Biochemist: A phenylalanine on a target loop sits among several of our antibody's side chains. The target is a bacterial DUF4160 domain-containing protein: MPTLMNVFGLRFFFYSEEHLPMHVHIQNSDGKAKIALNPDVVLVENHGIKPHDIKRAIEIARMYQK

The starting Fv is: VH: QVQLQESGPGLVKPSETLSLTCTVSGGSIDGILDQWGWIRQPPGKGLEWIGSIFYDGDTNYNPSLKSRVTISVDTSKNQFSLKMNSMTAADTAVYYCARESVLLLLLSGGVSSQNVDYWGQGTLVTVSS VL: QSALTQPPSVSGAPGQRVAISCTGSSANIDDDNAVHWYQQLPRTAPKLLIYGNSNRPSGVPDRFSGSQSGTSASLVITGLQPEDEADYFCQSFDFSSNALVFGTGTKVTVL

Structure prediction before any mutation:
Amino acid sequence: MPTLMNVFGLRFFFYSEEHLPMHVHIQNSDGKAKIALNPDVVLVENHGIKPHDIKRAIEIARMYQK
Amino acid sequence: QVQLQESGPGLVKPSETLSLTCTVSGGSIDGILDQWGWIRQPPGKGLEWIGSIFYDGDTNYNPSLKSRVTISVDTSKNQFSLKMNSMTAADTAVYYCARESVLLLLLSGGVSSQNVDYWGQGTLVTVSS
Amino acid sequence: QSALTQPPSVSGAPGQRVAISCTGSSANIDDDNAVHWYQQLPRTAPKLLIYGNSNRPSGVPDRFSGSQSGTSASLVITGLQPEDEADYFCQSFDFSSNALVFGTGTKVTVL
Repeated sequence: MPTLMNVFGLRFFFYSEEHLPMHVHIQNSDGKAKIALNPDVVLVENHGIKPHDIKRAIEIARMYQK
Repeated sequence: QVQLQESGPGLVKPSETLSLTCTVSGGSIDGILDQWGWIRQPPGKGLEWIGSIFYDGDTNYNPSLKSRVTISVDTSKNQFSLKMNSMTAADTAVYYCARESVLLLLLSGGVSSQNVDYWGQGTLVTVSS
Repeated sequence: QSALTQPPSVSGAPGQRVAISCTGSSANIDDDNAVHWYQQLPRTAPKLLIYGNSNRPSGVPDRFSGSQSGTSASLVITGLQPEDEADYFCQSFDFSSNALVFGTGTKVTVL
């Protein structure tokens, strides 16, 4: 199971598979999105998460990039 | 050190609108992950979160109060505000402005959720005819 | 708004241990949704006492400790001191209402 984190009404699922770049998945009542962490923090998919929530999710994801 | 100070009238007539302002000093309303909030406490009772706002204007409200609450922010004045319509005697309370934060939890690798790390002194608002 | 449930009061003599429970639901307390604690001295604003279930901010004595299990959390005060007489509130985020929620509050009395 990926690690869960809950902030700002967003659930974060940190996911890392062998041989794949680390990703974070987020969801709330509006929808879900996927953010890649490697090589850069980028939004990969967004299905209904509002722009303000995406901005905050990217900022959080940058704290975990390393 | 961040300091928060509430200002506004201490007496509001029934059915009228409460208007409060919080002035922030010792820091700036500019953090992407910070929220600036209002919390109230009726005399002798517990704490009730009213709502909060990010520096970019995005708001979150307590669903039980949402229909009559507006929170706004003015980053150029380093202030944020509360308006609450249709005041009644049940709204008599000490009103606190506050900063909500999540940063320390993220860095610890632990479970994250918002806490309130700075509180204003509080201002009593009485609703009386 | 839902509130987290706390006992209305607890008491102890100086030096004793007291514990304050905070009971929620799966929507607001679980292994992935932390509980925070605030101390409110008489006629003052609350201050952050414990964050992230068990972490103490700088300046909070180590006689204060917190824990979480299931849908409940606990604040423990060991070596109870007269200055610990205050109201204590837990707080979490409720995902069903998308709101910060506070506990009902516990008055600690030092005998």

Structural biologist: That is F8, beside a helix carrying R56, I60 and M63. Target residues have no prefix, H: and L: mark the heavy and light chains, and numbering is sequential along each. Every structure and outcome here is a computed prediction, with no assay behind it.

Biochemist: What happens to binding with H:D34S, H:L105P and H:V111I together?

Structural biologist: It is predicted to improve, so we keep all three. None of the old residues makes steady contact. Now H:P105, in CDR-H3, packs against M5 and hydrogen-bonds through its backbone to Y64, perhaps helped by proline's rigidity. H:S34 grazes F8, while H:I111 stays clear.

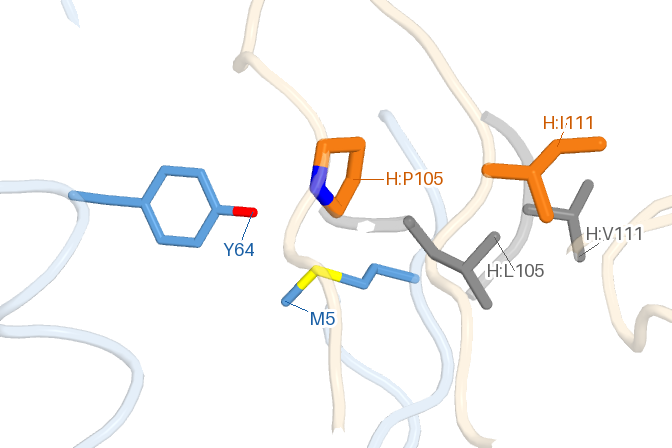
H:L105P and H:V111I with M5 and Y64, showing old side chains in gray, new ones in orange and target residues in blue. The close-ups each come from a single predicted structure, whose polar contacts are dashed; some don't hold up in repeat predictions, and the text doesn't count them.

Biochemist: If we swap in H:Q114P and L:F93H, does the binder hold on differently?

Structural biologist: Yes, it holds better in the model, and both stay. In CDR-H3, proline gives up glutamine's hydrogen bond to the F8 backbone but packs against both N6 and F8. In CDR-L3, histidine trades packing on G9 for a hydrogen bond to N6. Either could be responsible.

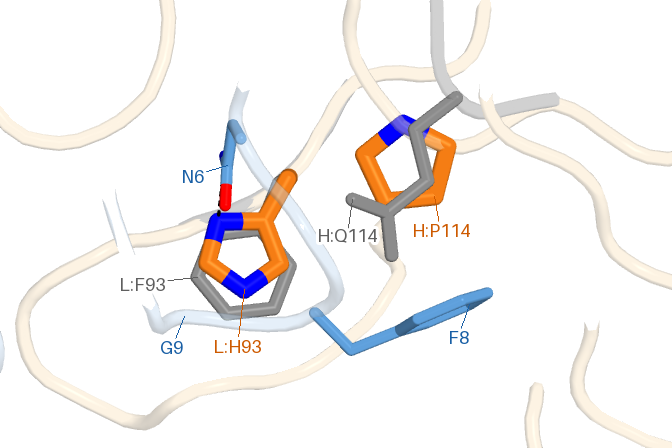
H:Q114P and L:F93H with N6, F8 and G9.

Biochemist: Is H:L104F worse at binding than the best design so far?

Structural biologist: Yes, far worse by prediction, so leucine stays. It lies against M5 and M63; the ring keeps M5 but exchanges M63 for Y64. A branched side chain may fit this nonpolar patch better.

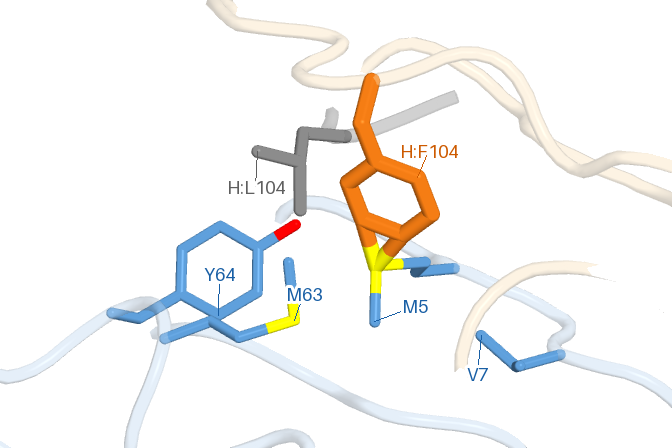
H:L104F with M5, V7, M63 and Y64.

Biochemist: True or false: H:L33F changes binding very little.

Structural biologist: False; predicted binding deteriorates sharply, and we drop it. This CDR-H1 leucine nestles against V7, I60 and M63. Phenylalanine yields no reliable pose, possibly because the ring is too bulky.

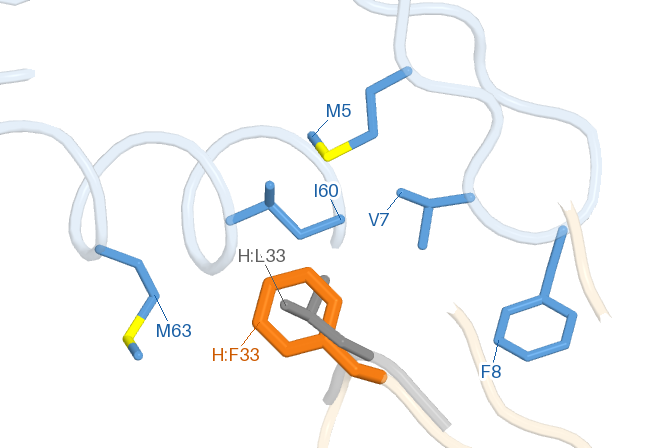
H:L33F with V7, I60 and M63.

Biochemist: What happens if we go with H:D58S?

Structural biologist: Modelled binding improves, and we adopt it. The CDR-H2 aspartate touches H52 and forms a salt bridge with R56, but sits near the like charge of D53. Serine makes no steady contact, and R56 now hydrogen-bonds to H:Q35 and the H:I32 backbone. Freeing R56 for those partners may be the benefit.

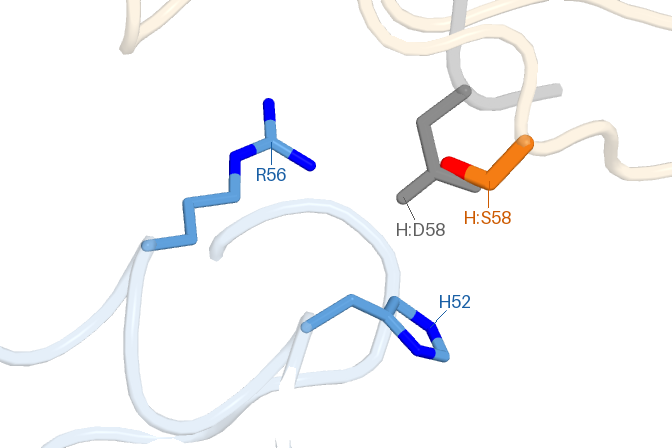
H:D58S with H52 and R56.

Biochemist: Does the binder hold on differently with H:L33Y and L:D32P?

Structural biologist: Yes, it is predicted to lose hold badly, so neither stays. H:L33 packs against I60 and M63, and L:D32 in CDR-L1 only brushes R11; the mutant cannot be placed with confidence. Another ring at H:33 is suspect, though proline may contribute.

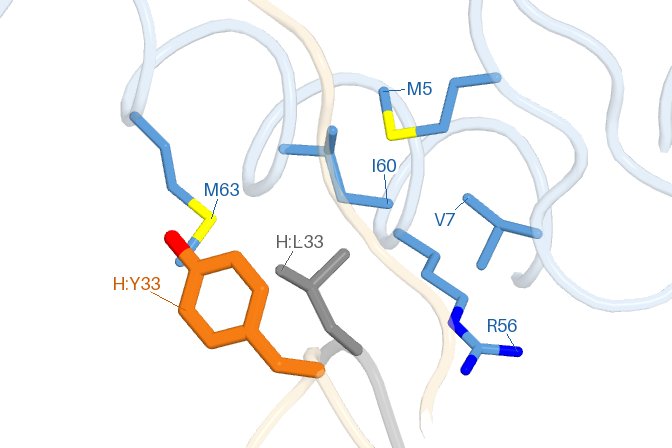
H:L33Y with R56, I60 and M63, the mutant overlaid on the earlier pose.

Biochemist: Is H:L103R worse than the best design so far?

Structural biologist: No, it's computed to be better, and we carry it forward. Leucine and arginine both just graze M5, so their own contacts don't explain it. Further along CDR-H3, H:L107 gains packing against T3, and H:G109 a backbone hydrogen bond to it.

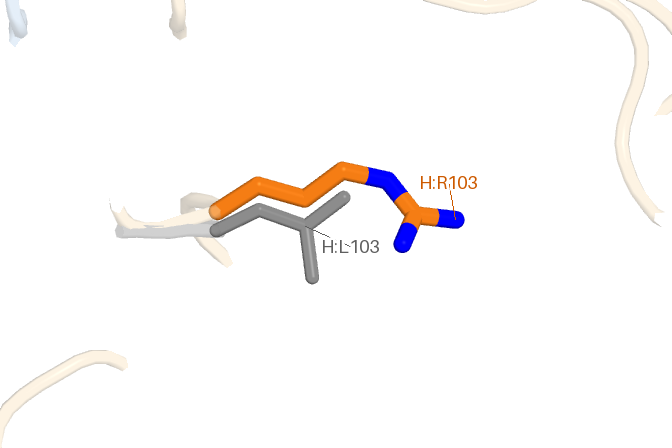
H:L103R, with no target residue close enough to draw.

Biochemist: True or false: combining H:S58D, H:L107E and H:S108P changes little.

Structural biologist: False; predicted binding deteriorates, and we keep none. H:L107 covers T3, F14, L20 and Y64, a largely nonpolar surface, whereas glutamate only brushes T3. Proline loses the backbone hydrogen bond from H:S108 to T3, and aspartate reclaims R56. Any of these could hurt.

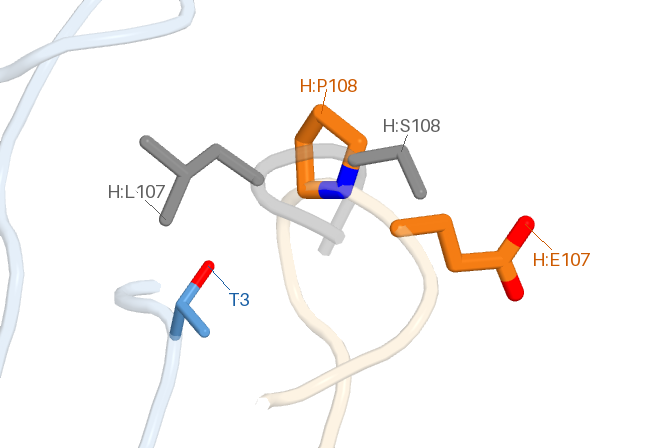
H:L107E and H:S108P with T3.

Biochemist: What happens with H:L104F plus L:F95L?

Structural biologist: Binding gets weaker in the model, so both go. H:F104 adds I60 to leucine's contacts, but the bond from H:P105 to Y64 disappears. In CDR-L3, L:F95 rests against R11, while the smaller leucine just skims N6.

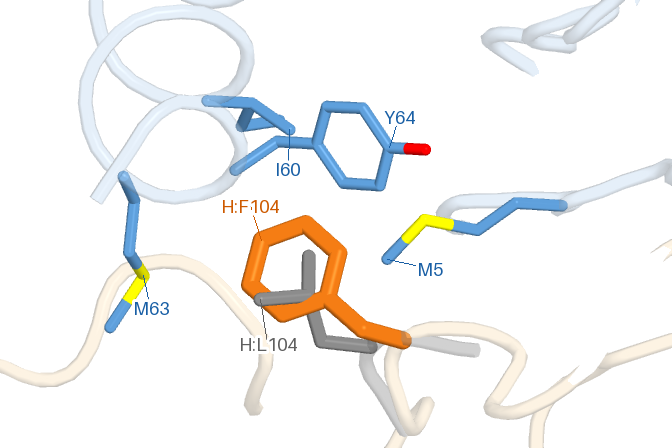
H:L104F with M5, I60, M63 and Y64.

Biochemist: If we swap in H:L104F alone on this background, is the hold different?

Structural biologist: Yes, it is predicted to loosen, so leucine remains. The ring touches M5, I60, M63 and Y64, yet H:P105 loses its bond to Y64, and H:I32 and H:Q35 lose theirs to R56. The extra bulk seems to unsettle its neighbours.

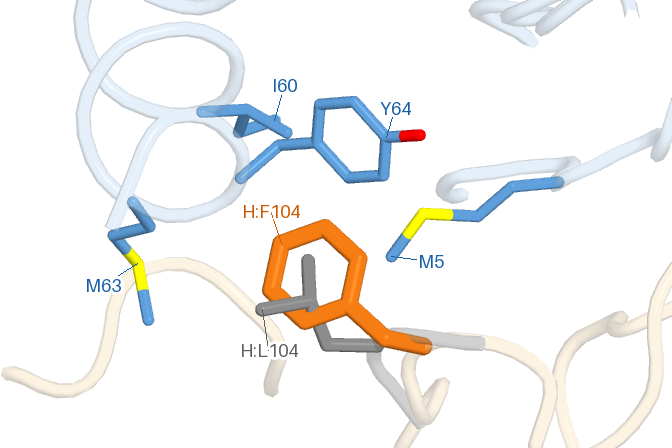
H:L104F on its own with M5, I60, M63 and Y64.

Biochemist: Is H:S108P alone worse than the best design so far?

Structural biologist: Yes, far worse by prediction, and serine stays. Proline packs against T3, F14 and Y64, but the backbone bond to T3 goes, and H:I32 and H:L33 leave I60. Proline lacks an amide hydrogen and restricts the backbone, which may distort this loop. The contacts don't say why the triple mutant suffers less.

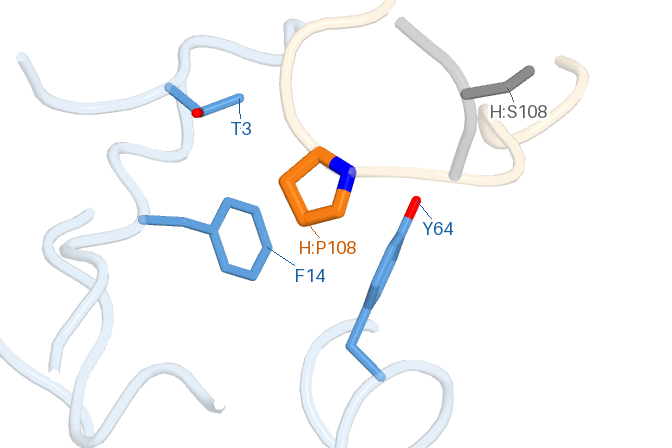
H:S108P with T3, F14 and Y64.

Biochemist: True or false: reverting with H:S58D changes little.

Structural biologist: False; computed binding deteriorates, so we retain serine. It hardly reaches H52, whereas aspartate hydrogen-bonds to H52 and pairs with R56. But R56 again loses H:Q35 and the H:I32 backbone, suggesting that the salt bridge displaces a better arrangement.

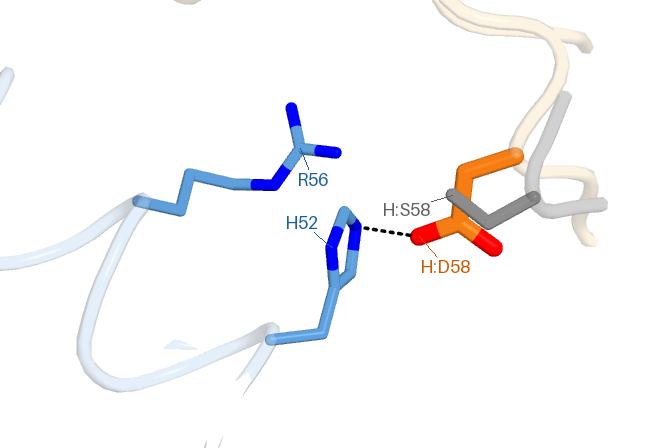
H:S58D with H52 and R56.

Biochemist: What happens if we go with L:D31V?

Structural biologist: Nothing really; predicted binding is roughly unchanged, and we keep aspartate. It has no steady contact, while valine touches M1 and neighbouring L:D32 gains a salt bridge with R11. These contacts may be too peripheral to matter.

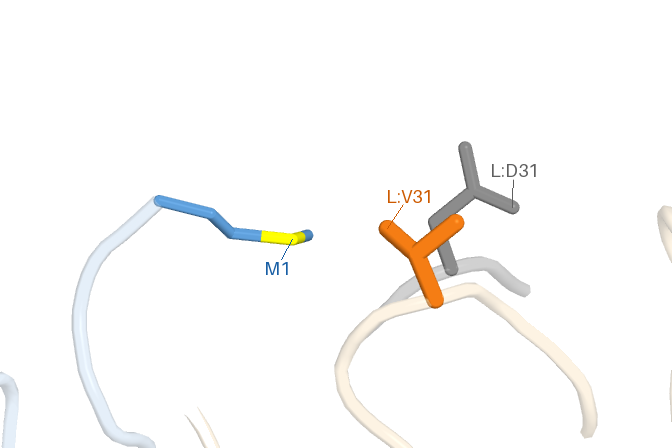
L:D31V with M1.

Biochemist: Does the binder hold on differently with H:S58D and H:S108P together?

Structural biologist: Yes, its modelled hold is far weaker, and both are dropped. The pose shifts. Aspartate pairs with R56 but sits near D53, and proline trades the T3 bond for packing against F14 and Y64. Each is also unfavorable alone.

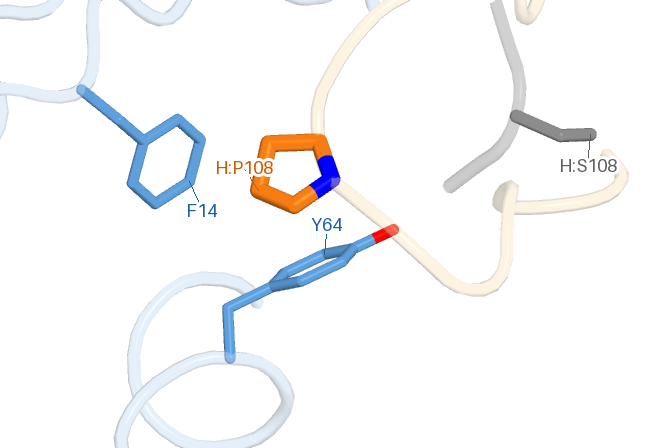
H:S108P with F14 and Y64.

Biochemist: Is H:P105L worse than the best design so far?

Structural biologist: Yes, far worse by prediction, so proline stays. It packs against T3 and M5 and bonds through its backbone to Y64, whereas leucine merely grazes Y64. H:L107 and H:G109 lose T3 too, suggesting that proline shapes the whole loop.

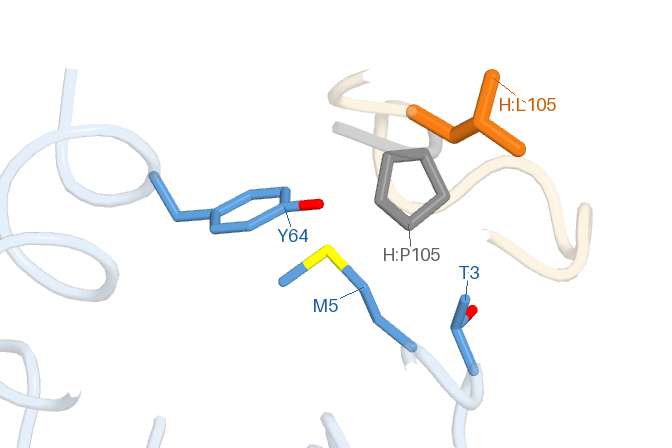
H:P105L with T3, M5 and Y64.

Biochemist: True or false: combining H:P105F, H:S112L and L:N98Y changes little.

Structural biologist: False; predicted binding deteriorates sharply, with no credible pose, and we keep none. Besides replacing the proline, this enlarges H:S112, which touches M5 and pairs backbone to backbone with L4 and N6. L:N98 only brushes F8 and G9. The blame cannot be divided.

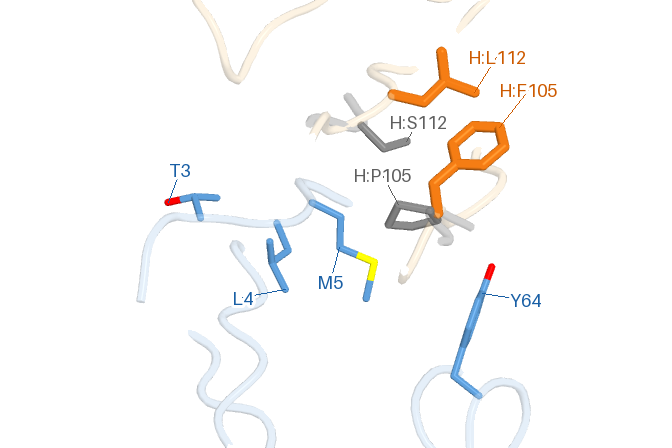
H:P105F and H:S112L with T3, L4, M5 and Y64.

Biochemist: What happens with H:G110F?

Structural biologist: Binding is predicted to weaken, so glycine stays. Its backbone hydrogen-bonds to that of L4, whereas phenylalanine just skims T3 and L4, and H:L107 loses T3, F14 and L20. The loop may need glycine's conformational freedom to meet the target's strand.

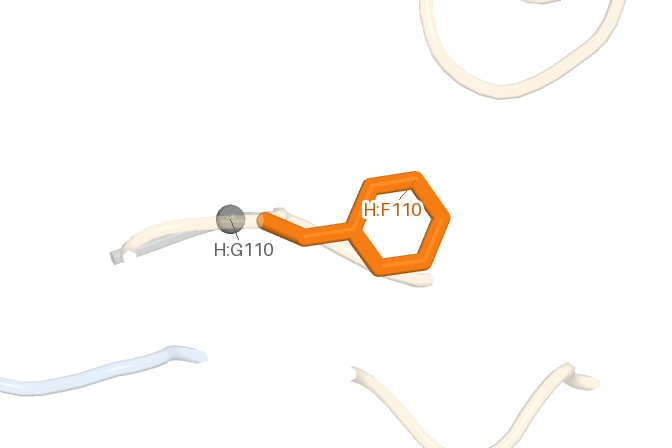
H:G110F, with no target residue close enough to draw.

Biochemist: Which design comes out best overall?

Structural biologist: The one carrying H:D34S, H:D58S, H:L103R, H:L105P, H:V111I, H:Q114P and L:F93H. It has a confidently modelled interface and is predicted to bind far better than the start: VH: QVQLQESGPGLVKPSETLSLTCTVSGGSIDGILSQWGWIRQPPGKGLEWIGSIFYDGSTNYNPSLKSRVTISVDTSKNQFSLKMNSMTAADTAVYYCARESVRLPLLSGGISSPNVDYWGQGTLVTVSS VL: QSALTQPPSVSGAPGQRVAISCTGSSANIDDDNAVHWYQQLPRTAPKLLIYGNSNRPSGVPDRFSGSQSGTSASLVITGLQPEDEADYFCQSHDFSSNALVFGTGTKVTVL

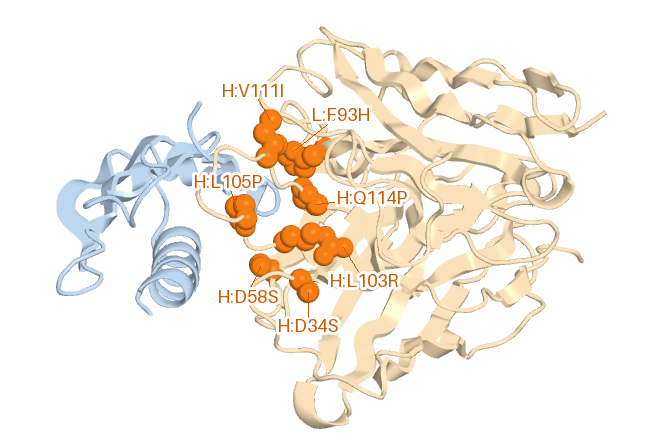
The whole final complex, with the target pale blue, the binder pale orange and side chains that differ from the start as orange spheres.

Biochemist: So what does this target want from a binder?

Structural biologist: The predictions favor a CDR-H3 lying along the strand from T3 to N6, with backbone hydrogen bonds from H:S108, H:G109, H:G110 and H:S112, and proline at H:105. They favor aliphatic side chains on the nonpolar surfaces: H:I32 and H:L33 against I60 and M63, H:L104 against M5, M63 and Y64, H:L107 over F14 and L20, and H:V102 and H:P114 beside F8. Polar partners complete the interface: H:Q35 for R56, H:D56 for H52 and L:H93 for N6. Arginine at H:103 is preferred to leucine, for unclear reasons.

They disfavor aromatic rings at H:33, H:104 and H:110, proline at H:108, and aspartate at H:58. An added contact or salt bridge seems a poor trade when it disturbs the hydrogen bonds around it.